**Interviewer:** What is the target, and where does the binder sit on it?

**Designer:** It is a HicB family antitoxin from a type II toxin-antitoxin system of Senegalimassilia faecalis. The site combines exposed strands, a hydrophobic helix face and several acidic patches, and an 85-residue minibinder with three helices lies across it. Every structure and outcome here is computed, so "stronger" and "weaker" reflect predictions rather than measured affinities.

**Interviewer:** The target sequence is: MPAQKKGTAMDYIYEGRLEWVEDCWIASVPAFPGCFGSGESIERAVSAGAVALRLFIADFLDNGEALPDPKIPETPQIVFCVEVDSKFIQTSKCLTTELAAEELEATPAHVSQLVKAGELDAATIDGKELITIASVNDWPNQHSTEQ

The starting binder is: QEFELSERQERILRLFQRVMRADLKDLDDEGASDEKVEKKIKKMFHQFFRRLGISHEEFEELYEEFFGEFFDAFFRRRRRRRRRR

Structure prediction before any mutation:
């Protein structure tokens, strides 16, 4: 069996489409309904679309879901090629302490206290402590509904 | 009629909201008016549900529920960021 390589990146290729909608460009990925980026320029829309595509792929892979077939036509309008590796999948599920504080309408210090108390889950990635999005989303429910 | 998103659709909605927050950051950094930001949020939700194949009737119910929540949270955070700048 071939040796497993930690952090091995994979490239994913999908058809993209560009549409002008009233006052902005939308760059979408038909294989993933709801996956698109927008911007006042094509460059911004495509850049945002690529970010969206990476997040969708990371979510599918993390949940063990099969990725859609690319279904690239013979003459595509645009083609996205994005890189997703295990590190990106992990960071995509996390927020910085500062962003977590914004989500919870709290201070970063309070977020750190919640981590110490086991009320929020943290992960260390590249030496940085990050807060899992799942624990941030669950925090109000567990705090209010576990009575 | 009451319309509900499936668990998978709700997960996809949360991904969309994360993408939208990132896209809106440019407008926020440029100091765009609350009205301009609101119009962009409305357009993004409209495009999201349209691409999911949601009918106009389903759209109105789902839009009211999810747009309001997102809008209120986004503008609360926007006001906090302005104070810290």
């Amino acid at each position: 069996m071939p040796a497993q390589k930690k952090g091995t990146a994979m490239d994913y290729i999908y058809e993209g489409r560009l549409e002008w909608v009233e006052d902005c460009w939308i760059a979408s990925v038909p294989a993933f309904p709801g996956c698109f980026g927008s911007g006042e320029s094509i460059e911004r829309a495509v850049s945002a679309g690529a970010v969206a595509l990476r997040l969708f792929i990371a979510d599918f892979l993390d949940n063990g879901e099969a990725l859609p077939d690319p279904k690239i036509p013979e003459t595509p309008q645009i083609v996205f090629c994005v890189e997703v590796d295990s590190k990106f999948i992990q960071t995509s599920k996390c927020l910085t302490t500062e962003l977590a504080a914004e989500e919870l309408e709290a201070t970063p210090a309070h977020v750190s206290q919640l981590v110490k108390a086991g009320e929020l889950d943290a992960a260390t990635i590249d030496g940085k402590e990050l807060i899992t999005i799942a624990s941030v989303n669950d925090w109000p429910n567990q705090h209010s509904t576990e009575q | 009629q009451e319309f509900e998103l499936s668990e998978r659709q709700e997960r996809i909605l949360r991904l969309f909201q994360r993408v939208m927050r990132a896209d809106l950051k440019d407008l926020d950094d440029e100091g765009a008016s609350d009205e301009k930001v609101e119009k962009k949020i409305k357009k993004m939700f409209h495009q999201f549900f349209r691409r999911l194949g949601i009918s106009h009737e389903e759209f109105e119910e789902l839009y009211e529920e999810f747009f309001g929540e997102f809008f209120d949270a986004f503008f609360r955070r926007r006001r906090r960021r302005r104070r810290r700048r």

What happens with D23E?

**Designer:** Predicted binding is stronger, making this the best design so far. In the binder's first helix, Asp23 only grazes the target's Gly37, Ser38 and Ala48. Glutamate rests against them and hydrogen bonds to the backbone and side chain of Ser38. Its extra methylene probably supplies the reach to that strand.

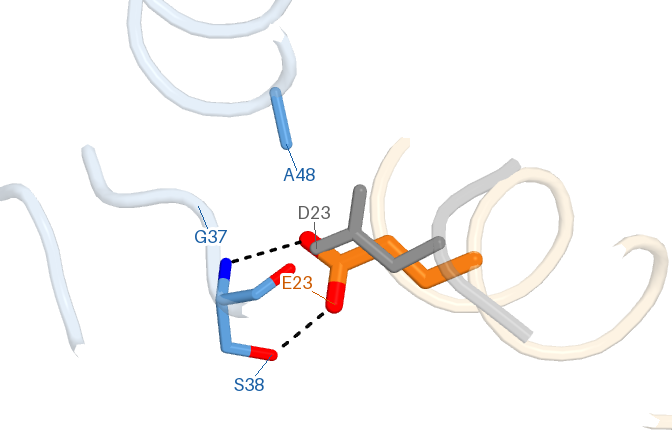
D23E beside target Gly37, Ser38 and Ala48, with the old side chain gray, the new one orange and target residues blue. The close-ups each come from a single predicted structure, whose polar contacts are dashed; the text goes by what most predictions agree on, which may be fewer bonds.

**Interviewer:** What about R51Q, in the second helix?

**Designer:** Predicted binding is about the same, so the change is not kept. Binder Arg51 pairs with the target's Glu19, hydrogen bonds to Ser28 and leans on Phe36. Glutamine keeps the Ser28 bond and exchanges the rest for packing and a backbone hydrogen bond at target Gly34, apparently an even trade.

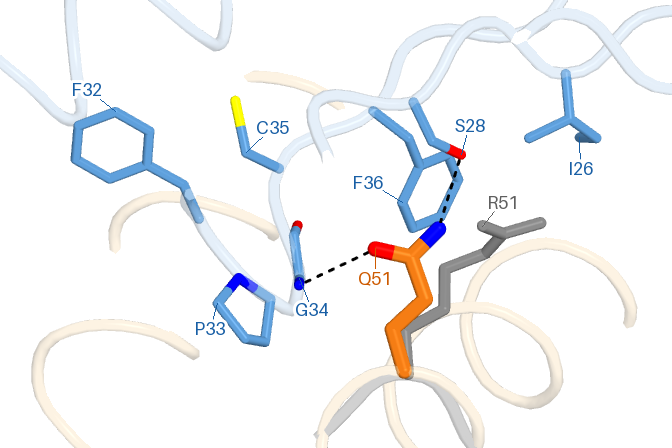
R51Q with target Ser28, Gly34 and Phe36.

**Interviewer:** How does F16M+M44N+Q47D+R81S fare?

**Designer:** Predicted binding is far weaker. Binder Met16 gains neighbors, but Asn44 hardly reaches target Phe36, which Met44 covered. Binder Asp47 puts a charge against target Ile26 and Phe36, and Ser81 gives up a salt bridge to target Glu102. Polar groups on a hydrophobic patch are a plausible cost, though no change is isolated.

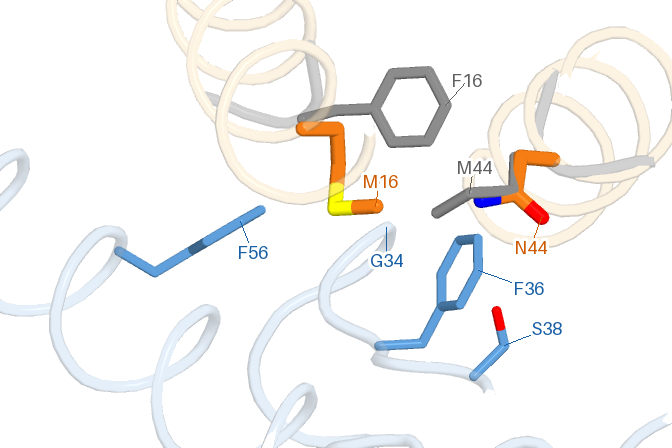
F16M and M44N with target Gly34, Phe36, Ser38 and Phe56.

**Interviewer:** And R11K+E23H+D26F+K39V?

**Designer:** This mutant is predicted to bind far more weakly, and it cannot be placed reliably on the target. The replaced residues all made polar links: binder Arg11 to target Asp59 and Glu65, Glu23 to target Ser38, Asp26 to target Arg44, and Lys39 to target Asp23. Disturbing them together may remove too much anchoring.

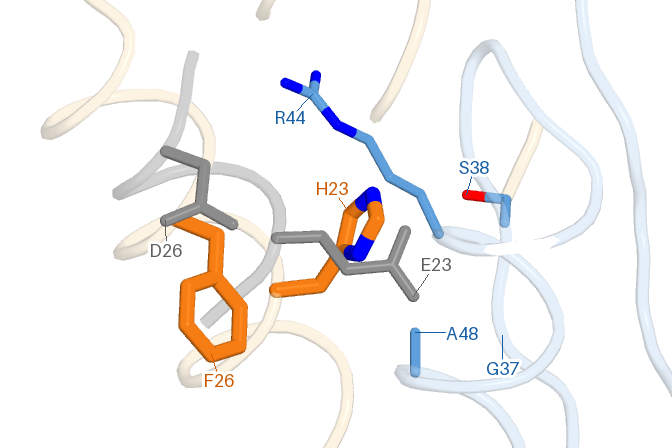
E23H and D26F with target Ser38, Arg44 and Ala48.

**Interviewer:** What comes of L15T+R51Q+A73R+R77V?

**Designer:** Stronger predicted binding, and all four changes carry forward. In the binder's third helix, Ala73 had no lasting contact, whereas arginine forms a salt bridge with target Glu103 and a hydrogen bond to the backbone of target Val136. The smaller Thr15 stays on target Leu55 and Phe56, and Gln51 repeats its earlier trade. Binder Val77 loses arginine's salt bridges but lies against target Glu102 and Glu103, while binder Glu23 loses its bonds to target Ser38. Arg73 may outweigh those losses, but the gain belongs to the set.

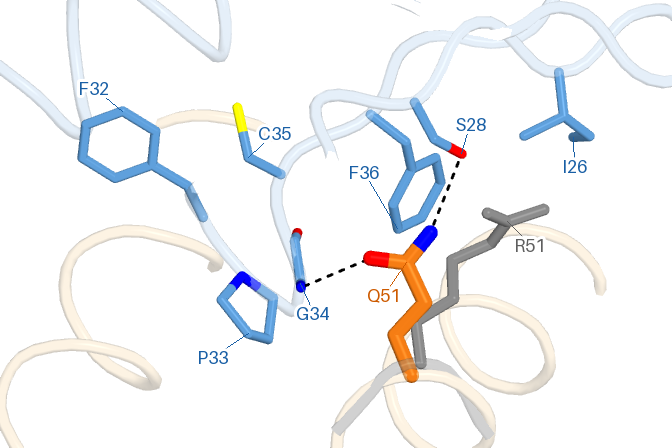
R51Q among target Ser28, Pro33, Gly34 and Phe36.

**Interviewer:** Where does Q47V+E69R lead?

**Designer:** Predicted binding strengthens, and this becomes the best design so far. Binder Val47 touches target Ile26 and Phe36 as glutamine did, with a side chain that matches their nonpolar character. Binder Glu69 had no stable partner, but arginine hydrogen bonds to the target backbone at Asn137, Asp138 and Trp139. The bonds from binder Glu23 to target Ser38 also return. Either change, or both, could be responsible.

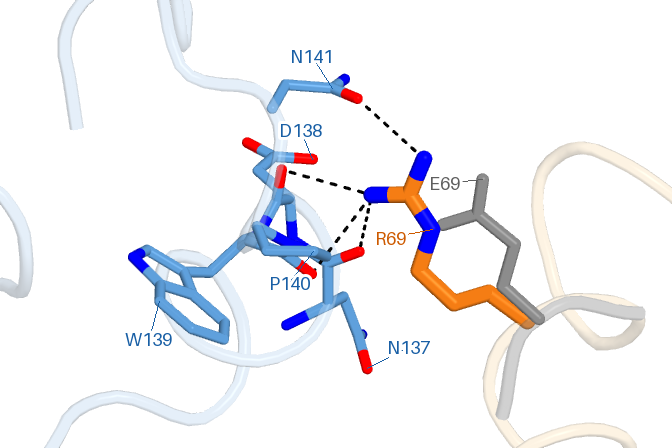
E69R with target Asn137, Asp138 and Trp139.

**Interviewer:** What about K42R+L52M?

**Designer:** Predicted binding is weaker. Binder position 42 makes no persistent contact either way, and Met52 sits on target Pro33 just as leucine did. Some first-helix contacts rearrange, but the local contacts do not explain the decline.

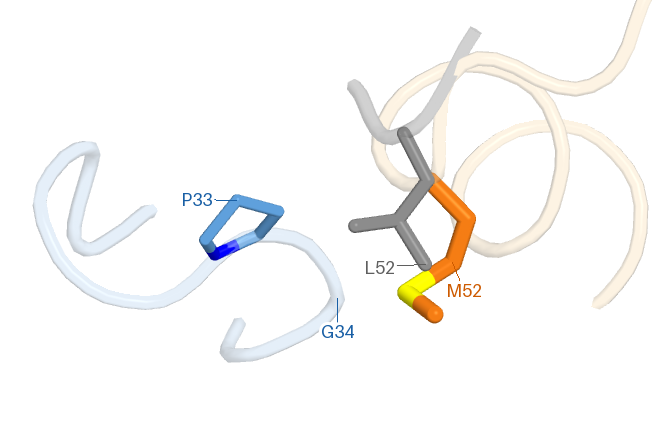
L52M beside target Pro33 and Gly34.

**Interviewer:** How about R11Y+E23N+R50T+L52M?

**Designer:** That gives far weaker predicted binding. Binder Tyr11 meets target Phe60 but drops the salt bridges to Asp59 and Glu65, and Thr50 drops the one to target Glu19. Binder Asn23 still hydrogen bonds to the strand, and Met52 adds contact with target Gly34. Lost charge pairing may contribute, as may binder Phe16 coming off target Phe36.

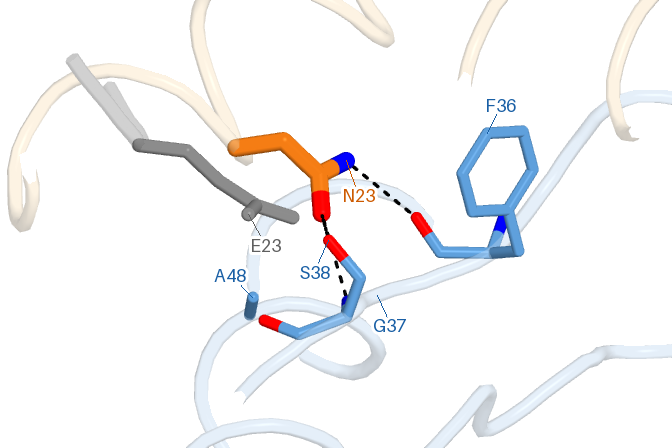
E23N with target Phe36, Gly37 and Ser38.

**Interviewer:** What does K43I do alone?

**Designer:** Predicted binding is essentially unchanged, and lysine stays. Binder Lys43 pairs with the target's loop residues Glu22 and Asp23 and hydrogen bonds to its Val21 backbone. Isoleucine simply nestles against target Glu22 and Cys24. Those polar links may bring little net benefit, as is common when water competes for them.

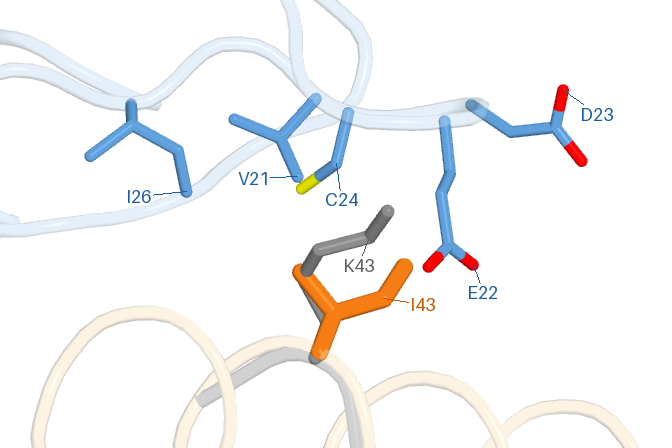
K43I with target Val21, Glu22, Asp23 and Cys24.

**Interviewer:** And R11L+L52M?

**Designer:** Predicted binding holds level, so neither change is adopted. Binder Leu11 forfeits arginine's salt bridges but fits against target Asp59, Phe60 and Asn63. Meanwhile, binder Thr15 and Arg18 take up polar contacts with Asp59, which may compensate. Binder Met52 touches target Pro33 and Gly34, and seems tolerable in this pairing.

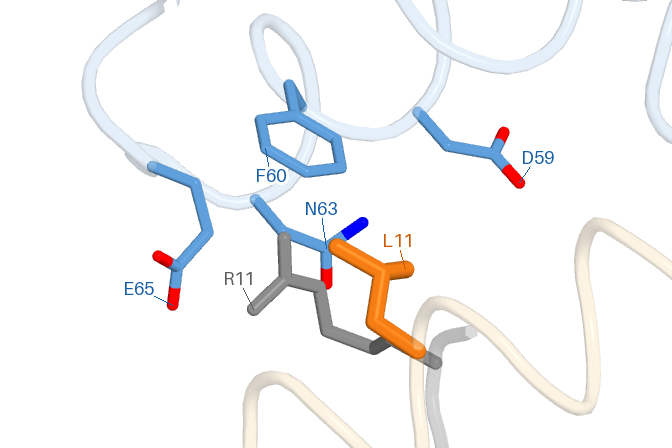
R11L with target Asp59, Phe60, Asn63 and Glu65.

**Interviewer:** How does F16Q+E23R+K25L+K36R turn out?

**Designer:** It is predicted to bind more weakly, and the binder shifts position. Its Gln16 adds backbone hydrogen bonds at target Gly34 and Phe36, and its Arg23 and Arg36 both pair with target Glu40. However, the aromatic ring against target Phe36 is gone, and binder Leu25 loses lysine's contact with target Leu99. The new polar contacts apparently fail to make up for the altered fit.

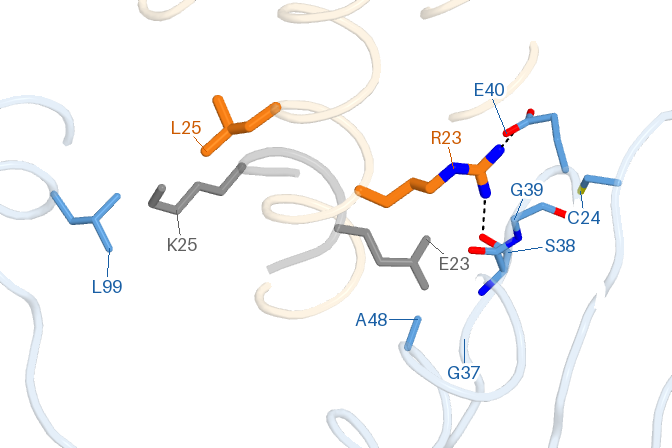
E23R and K25L with target Ser38, Glu40 and Leu99.

**Interviewer:** What is the effect of K40R?

**Designer:** There is no clear difference in predicted binding, and the change is left out. Binder Lys40 hydrogen bonds to target Ser38, whereas arginine lies against target Cys24. The lysine's bonds therefore look replaceable.

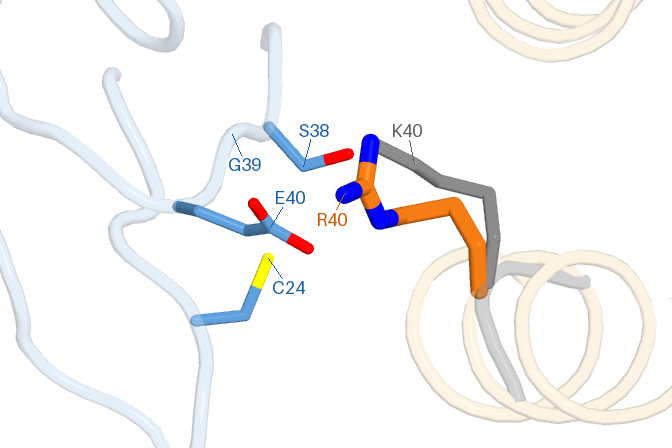
K40R with target Cys24 and Ser38.

**Interviewer:** What about R11L+R14D+R18K+H56K?

**Designer:** Predicted binding weakens. Binder Leu11 sits as it did in the earlier neutral mutant, and positions 14 and 56 have no regular partners before or after. Binder Lys18 gains links to target Asp59 and Ser92 but loses arginine's packing on Lys93 and Ile133. Binder Gln17 and Arg21 also let go of target Asn137. That loosening could matter, as could adding Asp14 against an acidic target.

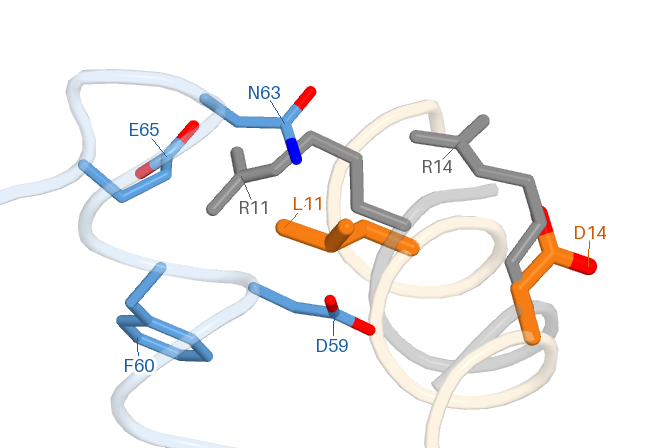
R11L and R14D with target Asp59, Phe60 and Asn63.

**Interviewer:** And R18H+E23L+F48Y+F70G?

**Designer:** Predicted binding is far weaker, with no trustworthy arrangement of the complex to inspect. Leucine cannot reproduce the side-chain hydrogen bonding of binder Glu23 to target Ser38. Binder Arg18 and Phe48 both provided packing, and glycine at position 70 might destabilize the third helix. Any of these could contribute.

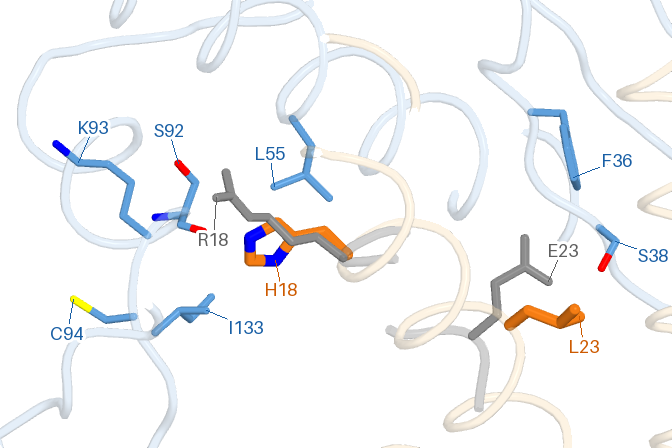
R18H and E23L with target Ser38, Leu55, Lys93 and Ile133.

**Interviewer:** What happens with E23K+K43I+R73E+R81K?

**Designer:** The prediction is weaker binding. Binder Lys23 merely brushes target Ser38, Glu73 replaces a salt bridge to target Glu103 with a like charge, and Lys81 no longer holds target Glu102. Binder Ile43 still lies along the target loop and was neutral alone, so suspicion falls mainly on the other changes.

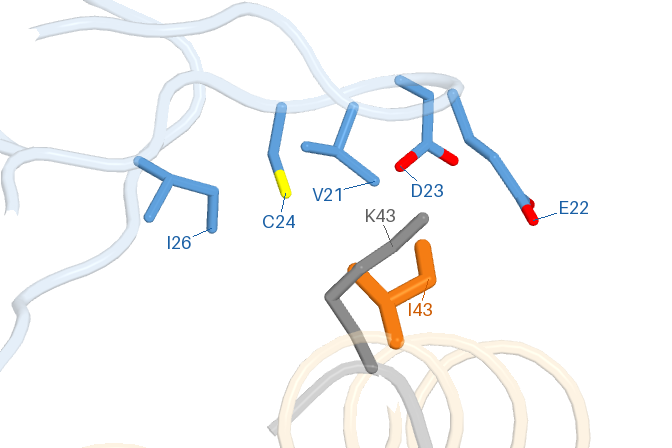
K43I beside target Val21, Glu22 and Cys24.

**Interviewer:** How does A22S+K43A+F48Y+R80Q do?

**Designer:** Predicted binding comes out weaker. Binder Ser22 loses a faint contact with target Val51, and Ala43 keeps its packing but not lysine's polar links. Binder Tyr48 stays on target Phe36 while leaving Gly34, and Gln80 loses the salt bridge to target Glu105. Several small losses may be adding up.

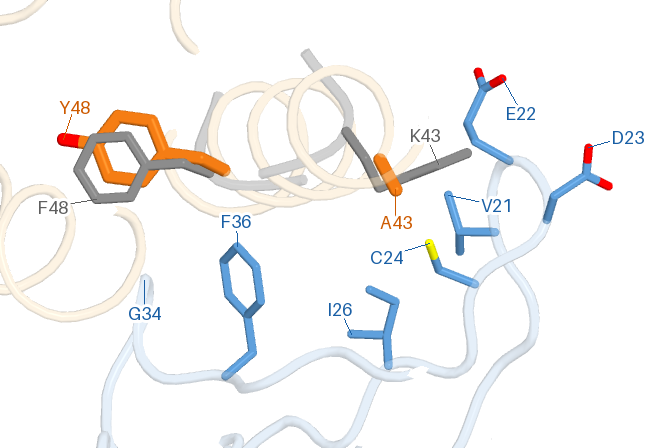
K43A and F48Y with target Glu22, Asp23, Gly34 and Phe36.

**Interviewer:** Which design is best overall?

**Designer:** The one carrying L15T+D23E+Q47V+R51Q+E69R+A73R+R77V. Its predicted binding is far stronger than the starting binder's, and its interface is modelled with confidence.

Its sequence is: QEFELSERQERILRTFQRVMRAELKDLDDEGASDEKVEKKIKKMFHVFFRQLGISHEEFEELYEEFFGRFFDRFFRVRRRRRRRR

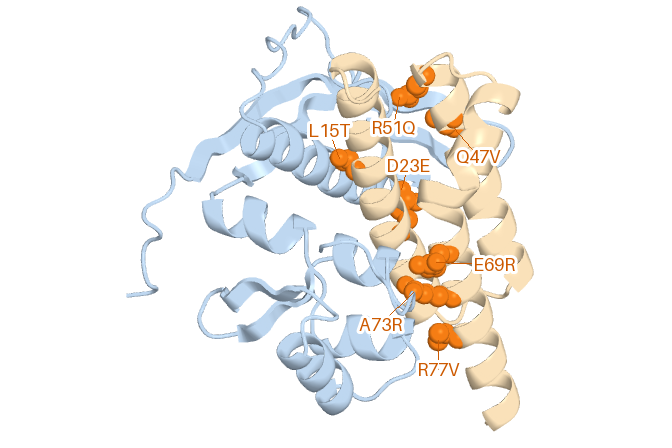
The whole final complex, with the target pale blue, the binder pale orange and side chains that differ from the start as orange spheres.

**Interviewer:** So what does this target want from a binder?

**Designer:** The predictions favor glutamate at binder position 23, long enough to hydrogen bond to target Ser38. That is the only gain traced to a single change. Every mutant replacing it has weaker predicted binding, although each carries other changes too.

They also favor a nonpolar center, with binder Phe16, Met44, Val47 and Phe48 around target Phe36, and binder Val19 and the small Thr15 against target Leu55 and Phe56. Along the third helix, the favored design uses arginines: positions 69 and 73 reach the target backbone between Val136 and Trp139, while 73, 80 and 81 pair with target Glu103, Glu105 and Glu102.

There is latitude at binder positions 40, 43 and 51, where single changes swap contacts with little predicted effect. What to avoid is less certain, since it rests on combined changes, but the predictions lean against adding polar groups around target Phe36, removing the arginines at binder positions 73, 80 and 81, or disturbing several polar anchors at once.